Q: What are the starting sequences?

A: The target is a bacterial anti-sigma factor antagonist, possibly just one domain of it: MIGVKGLFSVKDFFWEYIVKLDKREEKGVMIVTASEKIDGITSPELENFLTDLIQKTTSNIILDCSDLKYISSAGLRVVLVTAKKLRAQNRELFLSGLNGPAKDVFQLSGFYSILKIFDTTAQALEQE

The binder is a nanobody, numbered sequentially along its chain: EVQLVESGGGLVQAGGSLRLSCVASGIAFKRELLAWYRQPPGNERDWVATIFLDLKIEADSVKGRFTVSRDNAKNTLYLQMNSLEPEDTATYYCWDLDQKIWGQGTLVTVSS

Here is the predicted structure of the unmutated complex.
Amino acid sequence: MIGVKGLFSVKDFFWEYIVKLDKREEKGVMIVTASEKIDGITSPELENFLTDLIQKTTSNIILDCSDLKYISSAGLRVVLVTAKKLRAQNRELFLSGLNGPAKDVFQLSGFYSILKIFDTTAQALEQE
Amino acid sequence: EVQLVESGGGLVQAGGSLRLSCVASGIAFKRELLAWYRQPPGNERDWVATIFLDLKIEADSVKGRFTVSRDNAKNTLYLQMNSLEPEDTATYYCWDLDQKIWGQGTLVTVSS
Repeated sequence: MIGVKGLFSVKDFFWEYIVKLDKREEKGVMIVTASEKIDGITSPELENFLTDLIQKTTSNIILDCSDLKYISSAGLRVVLVTAKKLRAQNRELFLSGLNGPAKDVFQLSGFYSILKIFDTTAQALEQE
Repeated sequence: EVQLVESGGGLVQAGGSLRLSCVASGIAFKRELLAWYRQPPGNERDWVATIFLDLKIEADSVKGRFTVSRDNAKNTLYLQMNSLEPEDTATYYCWDLDQKIWGQGTLVTVSS
């Protein structure tokens, strides 16, 4: 698509390699929204974002996956490491909103048995 | 071409043990997430165990009786099954997350 007038520019192509991360606090819990793709290219950005958040906060963390389209084993590694870091501090990582192919990855890997995963962020917020 | 081949199934009496193997062939030597599933006769495939990095997890129905392990030098995933029960009768499959492939399966039959 690059190189033809009226088609995708180089900026559009580069943008597709960036995971979108946002944070907010609700009811004393930090909520991180991860959008687009978490793979070998984008997972370091997620890891840095979560590591910084863990160091600056004391609450549980919800990873809202409602806009997450894809996750690879590299992304699963970040999720697992984050959950382990939080548990070492008597905190929990909750996941919410998984759908489509990303949900399939968590289900087929058996991660539903070891992670606290909820259909919605509202449900995750009801946890302590 | 990457392939997964399960072996070690067979007929065993309740209370017995079996060790299943899943050998990976092809160029994918470093496998990050590998899992065992089983399909009881007439039922859906059920998750049994996963090995990922240094994490080993087993389904509640087999915890304490089954242990997943691997030998990276042999590109082999193992499932040690102890204290087998008739309910463990199934075709056992291994699965590779990154390659998104299944093995052909190995049948385990546990008799009373």

Q: Where do they meet?

A: At a mostly helical site, where the target's nonpolar L76, L80, L108, F111 and I114 are joined by polar S73 and S109 and positive R77 and K84. All structures and outcomes here are predicted, not measured, and may not reflect real binding. Each round mutates the parent, the best binder so far.

Q: The opening round makes L53V, L97F and D98S. In the target, L53 touches R77, L97 touches S73 and V105, and D98 hydrogen-bonds to S73. Does the binder hold on more or less avidly?

A: Less avidly, by prediction, so the parent stays. The variant has no reliable placement, leaving the cause unclear.

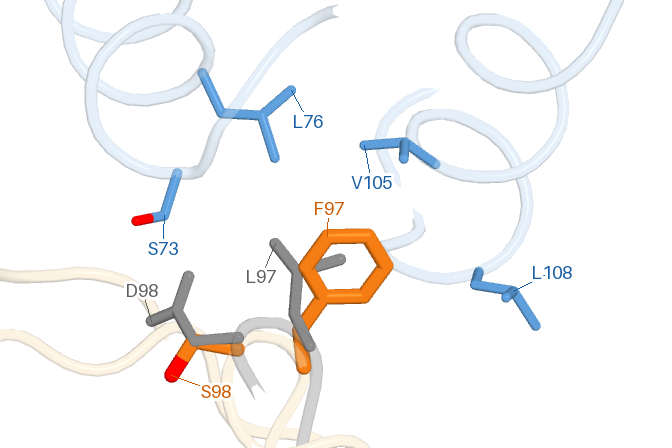
L97F and D98S near target S73 and V105, with old side chains gray, new ones orange and target residues blue. Throughout, dashed lines are the polar contacts of just the one model drawn; the text goes by what most predictions agree on, which may be fewer bonds.

Q: Next come L53F, I57F and L97T. I57 rests against target I114, and the other two have the contacts just described. What is the impact on binding strength?

A: Predicted strength drops sharply, and all are discarded. The docking is again uncertain; the added rings may crowd the interface, but that is a guess.

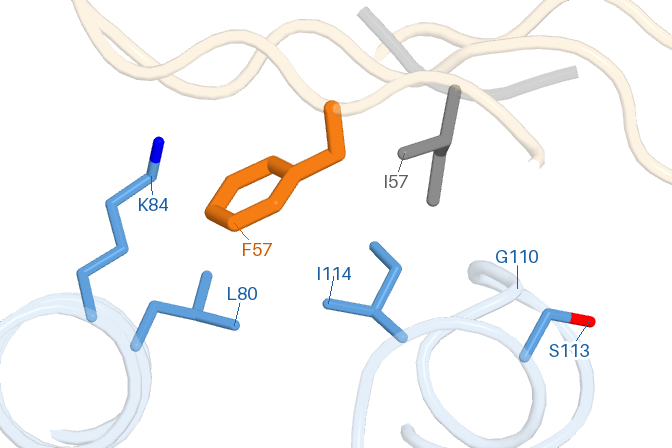
I57F near target L80, S113 and I114.

Q: T50 hydrogen-bonds to the backbone of target S109, and L55 leans on target L80. Is T50F with L55M a gain, a loss or neutral?

A: A large predicted loss, so neither is kept. No trustworthy complex emerges. Phenylalanine lacks threonine's hydrogen-bonding hydroxyl, which may matter, though L55M could contribute.

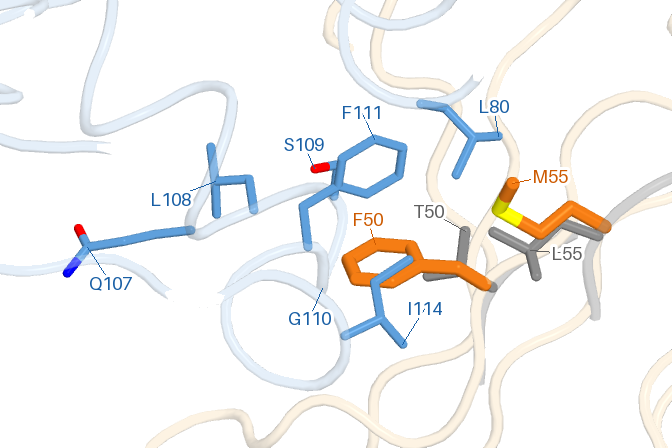
T50F and L55M, laid onto the parent's pose, near target L80 and S109.

Q: L33 sits against target S109. Should I prioritize L33S?

A: No, expected binding falls, so leucine stays. Serine only grazes target S73. The binder's E32 and L97 also lose contact with S73, and its W95 leaves target L108. Leucine probably fills a space that steadies its neighbors.

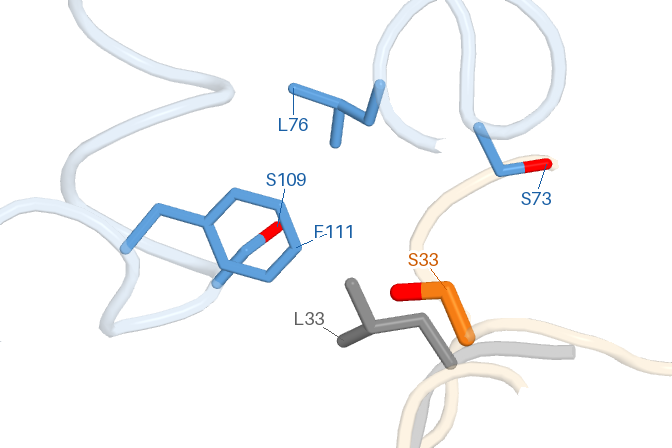
L33S near target S73, L76 and S109.

Q: E32 hydrogen-bonds to target S73 and forms a salt bridge with target R77, while I57 touches target I114. What is expected of E32D with I57P?

A: Likely improved binding, making this the new parent. D32 has no stable contact, but P57 meets target F111, as the binder's T50 and L55 now do. Nonpolar packing there may outweigh the lost polar bonds, though neither mutation is tested alone.

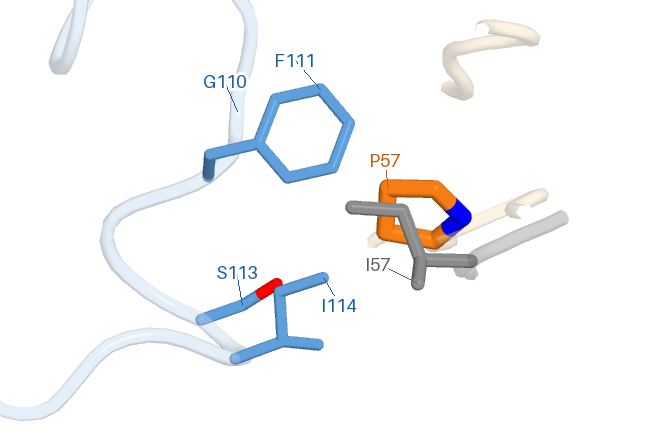
I57P near target F111, S113 and I114.

Q: L33 now touches target S109 and F111, and P57 touches F111. Is the effect of L33P with P57G on affinity positive, negative or null?

A: Strongly negative in the prediction, so the parent stands. P33 touches target S73 instead, and G57 merely brushes target I114. Both give up F111, plausibly because they offer too little nonpolar bulk.

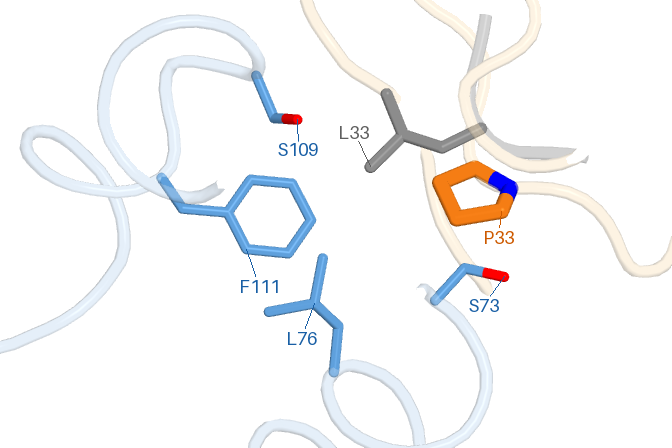
L33P near target S73, S109 and F111.

Q: L55 lies against target L80 and F111. After L55E, is binding more or less avid?

A: More avid, the prediction suggests, and E55 is carried forward. It keeps L80, trades F111 for target I114 and forms a salt bridge with target K84. Glutamate seems suited to this border: its carbon stem covers nonpolar surface while its negative tip reaches the lysine.

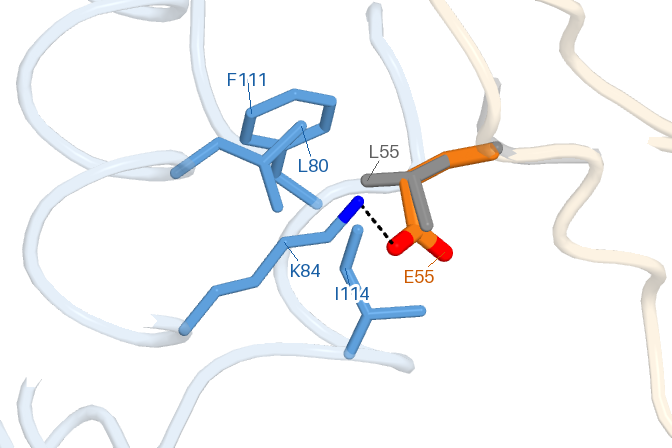
L55E near target L80, K84 and I114.

Q: T50 touches target S109 and bonds to its backbone, and P57 now rests on target I114. How do T50I and P57K affect binding strength?

A: Computed strength decreases greatly, and both are dropped. With no dependable structure, the reason is speculative: isoleucine removes the hydroxyl, and lysine brings charge to a greasy patch.

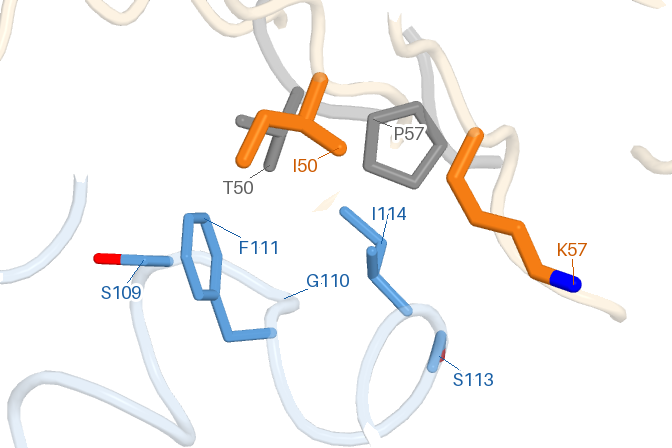
T50I and P57K near target S109, F111 and I114.

Q: D98 hydrogen-bonds to target S73. Would you label D98E a gain, a loss or neutral?

A: A predicted loss, so aspartate stays. The longer glutamate keeps the bond and also presses against S73, so the contacts don't explain the decline.

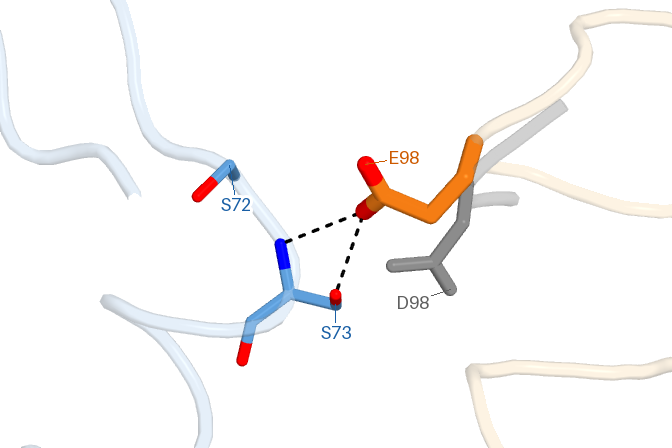
D98E near target S72 and S73.

Q: F52 touches target S73, L76, R77 and F111; L53 touches R77; and P57 touches target I114. Should I prioritize F52V with L53E and P57I?

A: Yes, predicted binding rises, and this becomes the parent. V52 retains S73 and R77, while I57 spans target L80 and I114. E53 and the binder's D54 both form salt bridges with R77, although D54 loses its bridge to target K84. Surrounding the arginine with acids may help, but the mutations share the credit.

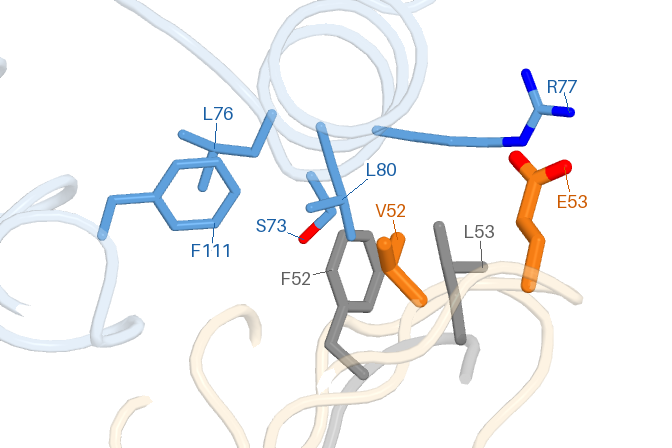
F52V and L53E near target S73, L76 and R77.

Q: R31 skims target S73; L33 touches target S73, L76 and S109; and K56 makes a backbone hydrogen bond to target K84. What is expected of R31Y, L33N and K56R?

A: Likely much impaired binding, so none is kept. Y31 gains a backbone hydrogen bond to S73 and R56 preserves the one to K84, but N33 retains only S73. Losing leucine's packing is a plausible cause, consistent with L33S.

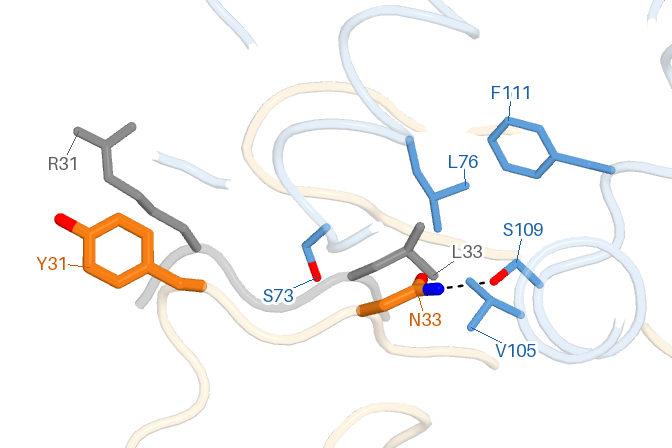
L33N and R31Y near target S73, L76 and S109.

Q: A28 has no lasting contact with the target. Is A28E positive, negative or null for affinity?

A: Essentially null, as predicted, and the parent is retained. Glutamate makes no lasting contact either, so its charge presumably finds no partner.

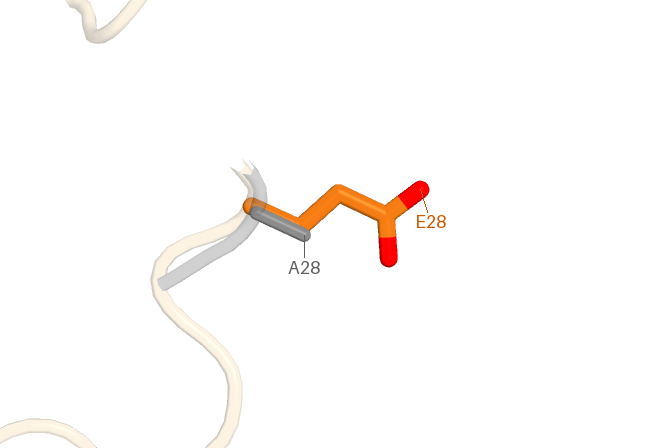
A28E, with no target residue close enough to draw.

Q: F29 has no steady target contact, K56 has its backbone bond to target K84, and L97 touches target V105. With F29S, K56T and L97G, is binding more or less avid?

A: More avid, according to the prediction, giving a new parent. S29 and G97 make no steady contact, and T56 hardly reaches K84. Elsewhere, the binder's K30 gains a hydrogen bond to target S73, and its W47 and T50 settle against target S109, while D98 loses its bond to S73 and E53 its bridge to target R77. Smaller side chains may let the binder reseat, but no single mutation can be credited.

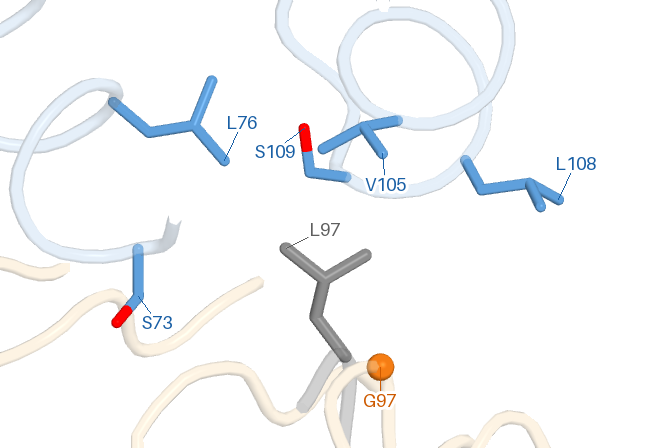
L97G near target S73, V105 and L108.

Q: L33 touches target L76 and S109. E55 touches target L80 and V81 and pairs with target K84, and I57 covers target L80, F111 and I114. What do L33G, E55Q and I57L do to binding strength?

A: Modelled strength falls steeply, so the parent remains. L57 keeps the same partners, but G33 scarcely meets even target S73, and Q55 replaces the salt bridge with a hydrogen bond. The binder's K30 and E53 also lose their bonds to S73. The missing side chain at 33 and missing charge at 55 are both plausible causes.

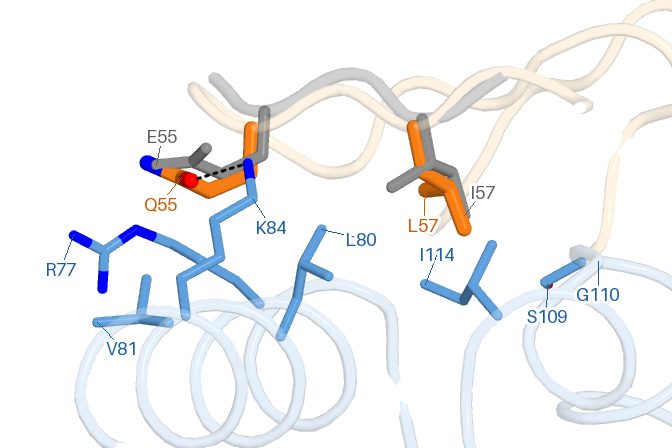
I57L and E55Q near target L80, K84 and I114.

Q: K30 hydrogen-bonds to target S73, D32 just brushes it, and A28 has no steady contact. Are A28E, K30L and D32G together a gain, a loss or neutral?

A: About neutral in the prediction, so they are not adopted. E28 and L30 have no stable contacts, G32 still brushes S73, and the binder's E53 loses a bond to the backbone of target A74. These hydrogen bonds appear dispensable, perhaps because water can replace them.

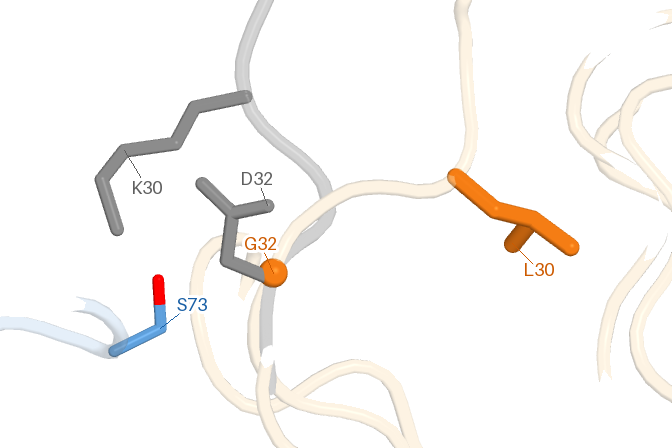
K30L and D32G near target S73, with the parent laid onto the new pose.

Q: W95 lies against target L108 and S109. Should I prioritize W95H?

A: No, computed binding falls, and tryptophan stays. Histidine holds no steady contact, and the binder's W47 and T50 stop packing against S109. The smaller, more polar ring probably cannot cover this surface or support its neighbors.

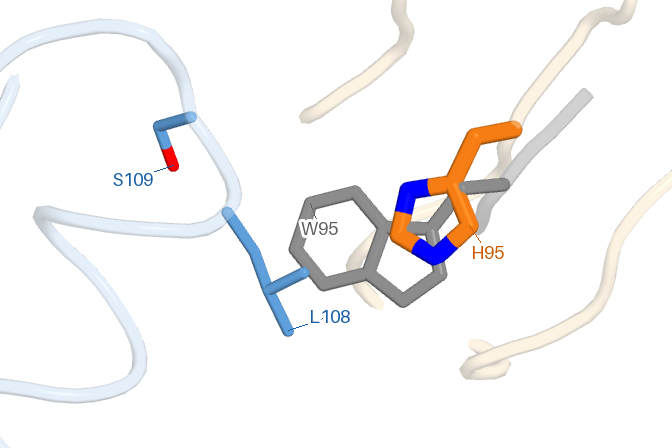
W95H near target L108 and S109.

Q: L33 touches target L76 and S109, and V52 now touches target S73, L76, R77 and F111. What is expected of L33Y with V52I?

A: Likely far weaker binding, so both are rejected. Y33 keeps its partners and adds a hydrogen bond to the S109 backbone, and the binder's E53 and E55 gain salt bridges to R77. However, I52 loses S73, and the binder's W47 and T50 no longer pack against S109. The extra bulk may displace neighbors, which added bonds apparently cannot offset.

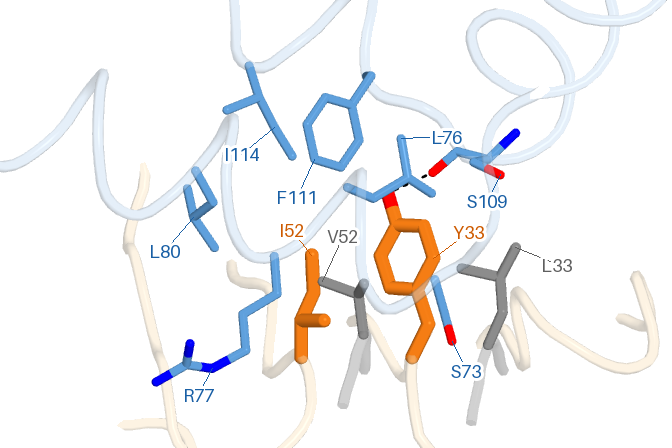
V52I and L33Y near target L76, R77 and S109.

Q: Which design comes out best overall?

A: The parent formed in round thirteen, predicted to bind far better than the start: EVQLVESGGGLVQAGGSLRLSCVASGIASKRDLLAWYRQPPGNERDWVATIVEDETIEADSVKGRFTVSRDNAKNTLYLQMNSLEPEDTATYYCWDGDQKIWGQGTLVTVSS

It carries F29S, E32D, F52V, L53E, L55E, K56T and L97G, with position 57 back to isoleucine, and its interface is modelled with confidence.

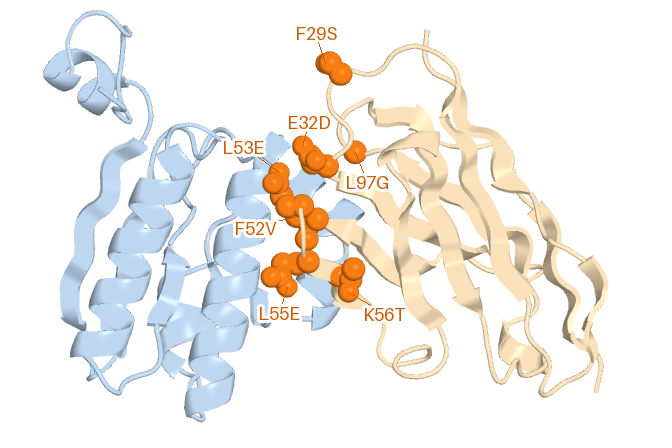
The whole final complex, with the target pale blue, the binder pale orange and side chains that differ from the start as orange spheres.

Q: What does this target want from a binder?

A: The predictions favor a closely fitted nonpolar core with acids along its edge. Binder L33 covers target L76 and S109, W95 covers target L108 and S109, and the unmutated framework W47 lies across target S109, G110, S113 and I114. Compact V52 and I57 cover target L76, L80 and F111 between them. The hydroxyl-bearing binder residues Y37 and T50 bond to the target backbone at L108 and S109, respectively.

At the edge, the predictions favor binder E55 facing target K84, the one gain traced to a single mutation. Binder D54 pairs with target R77, and E53 hydrogen-bonds to target S73 and A74. Binder positions 28, 30 and 32 look tolerant, and 97 can do without a side chain.

The predictions argue against replacing binder L33, whether with smaller, polar or larger residues, and against W95H and D98E. Nonpolar replacements for T50, and glycine, lysine or phenylalanine at 57, also look unfavorable, though these appear only alongside other mutations.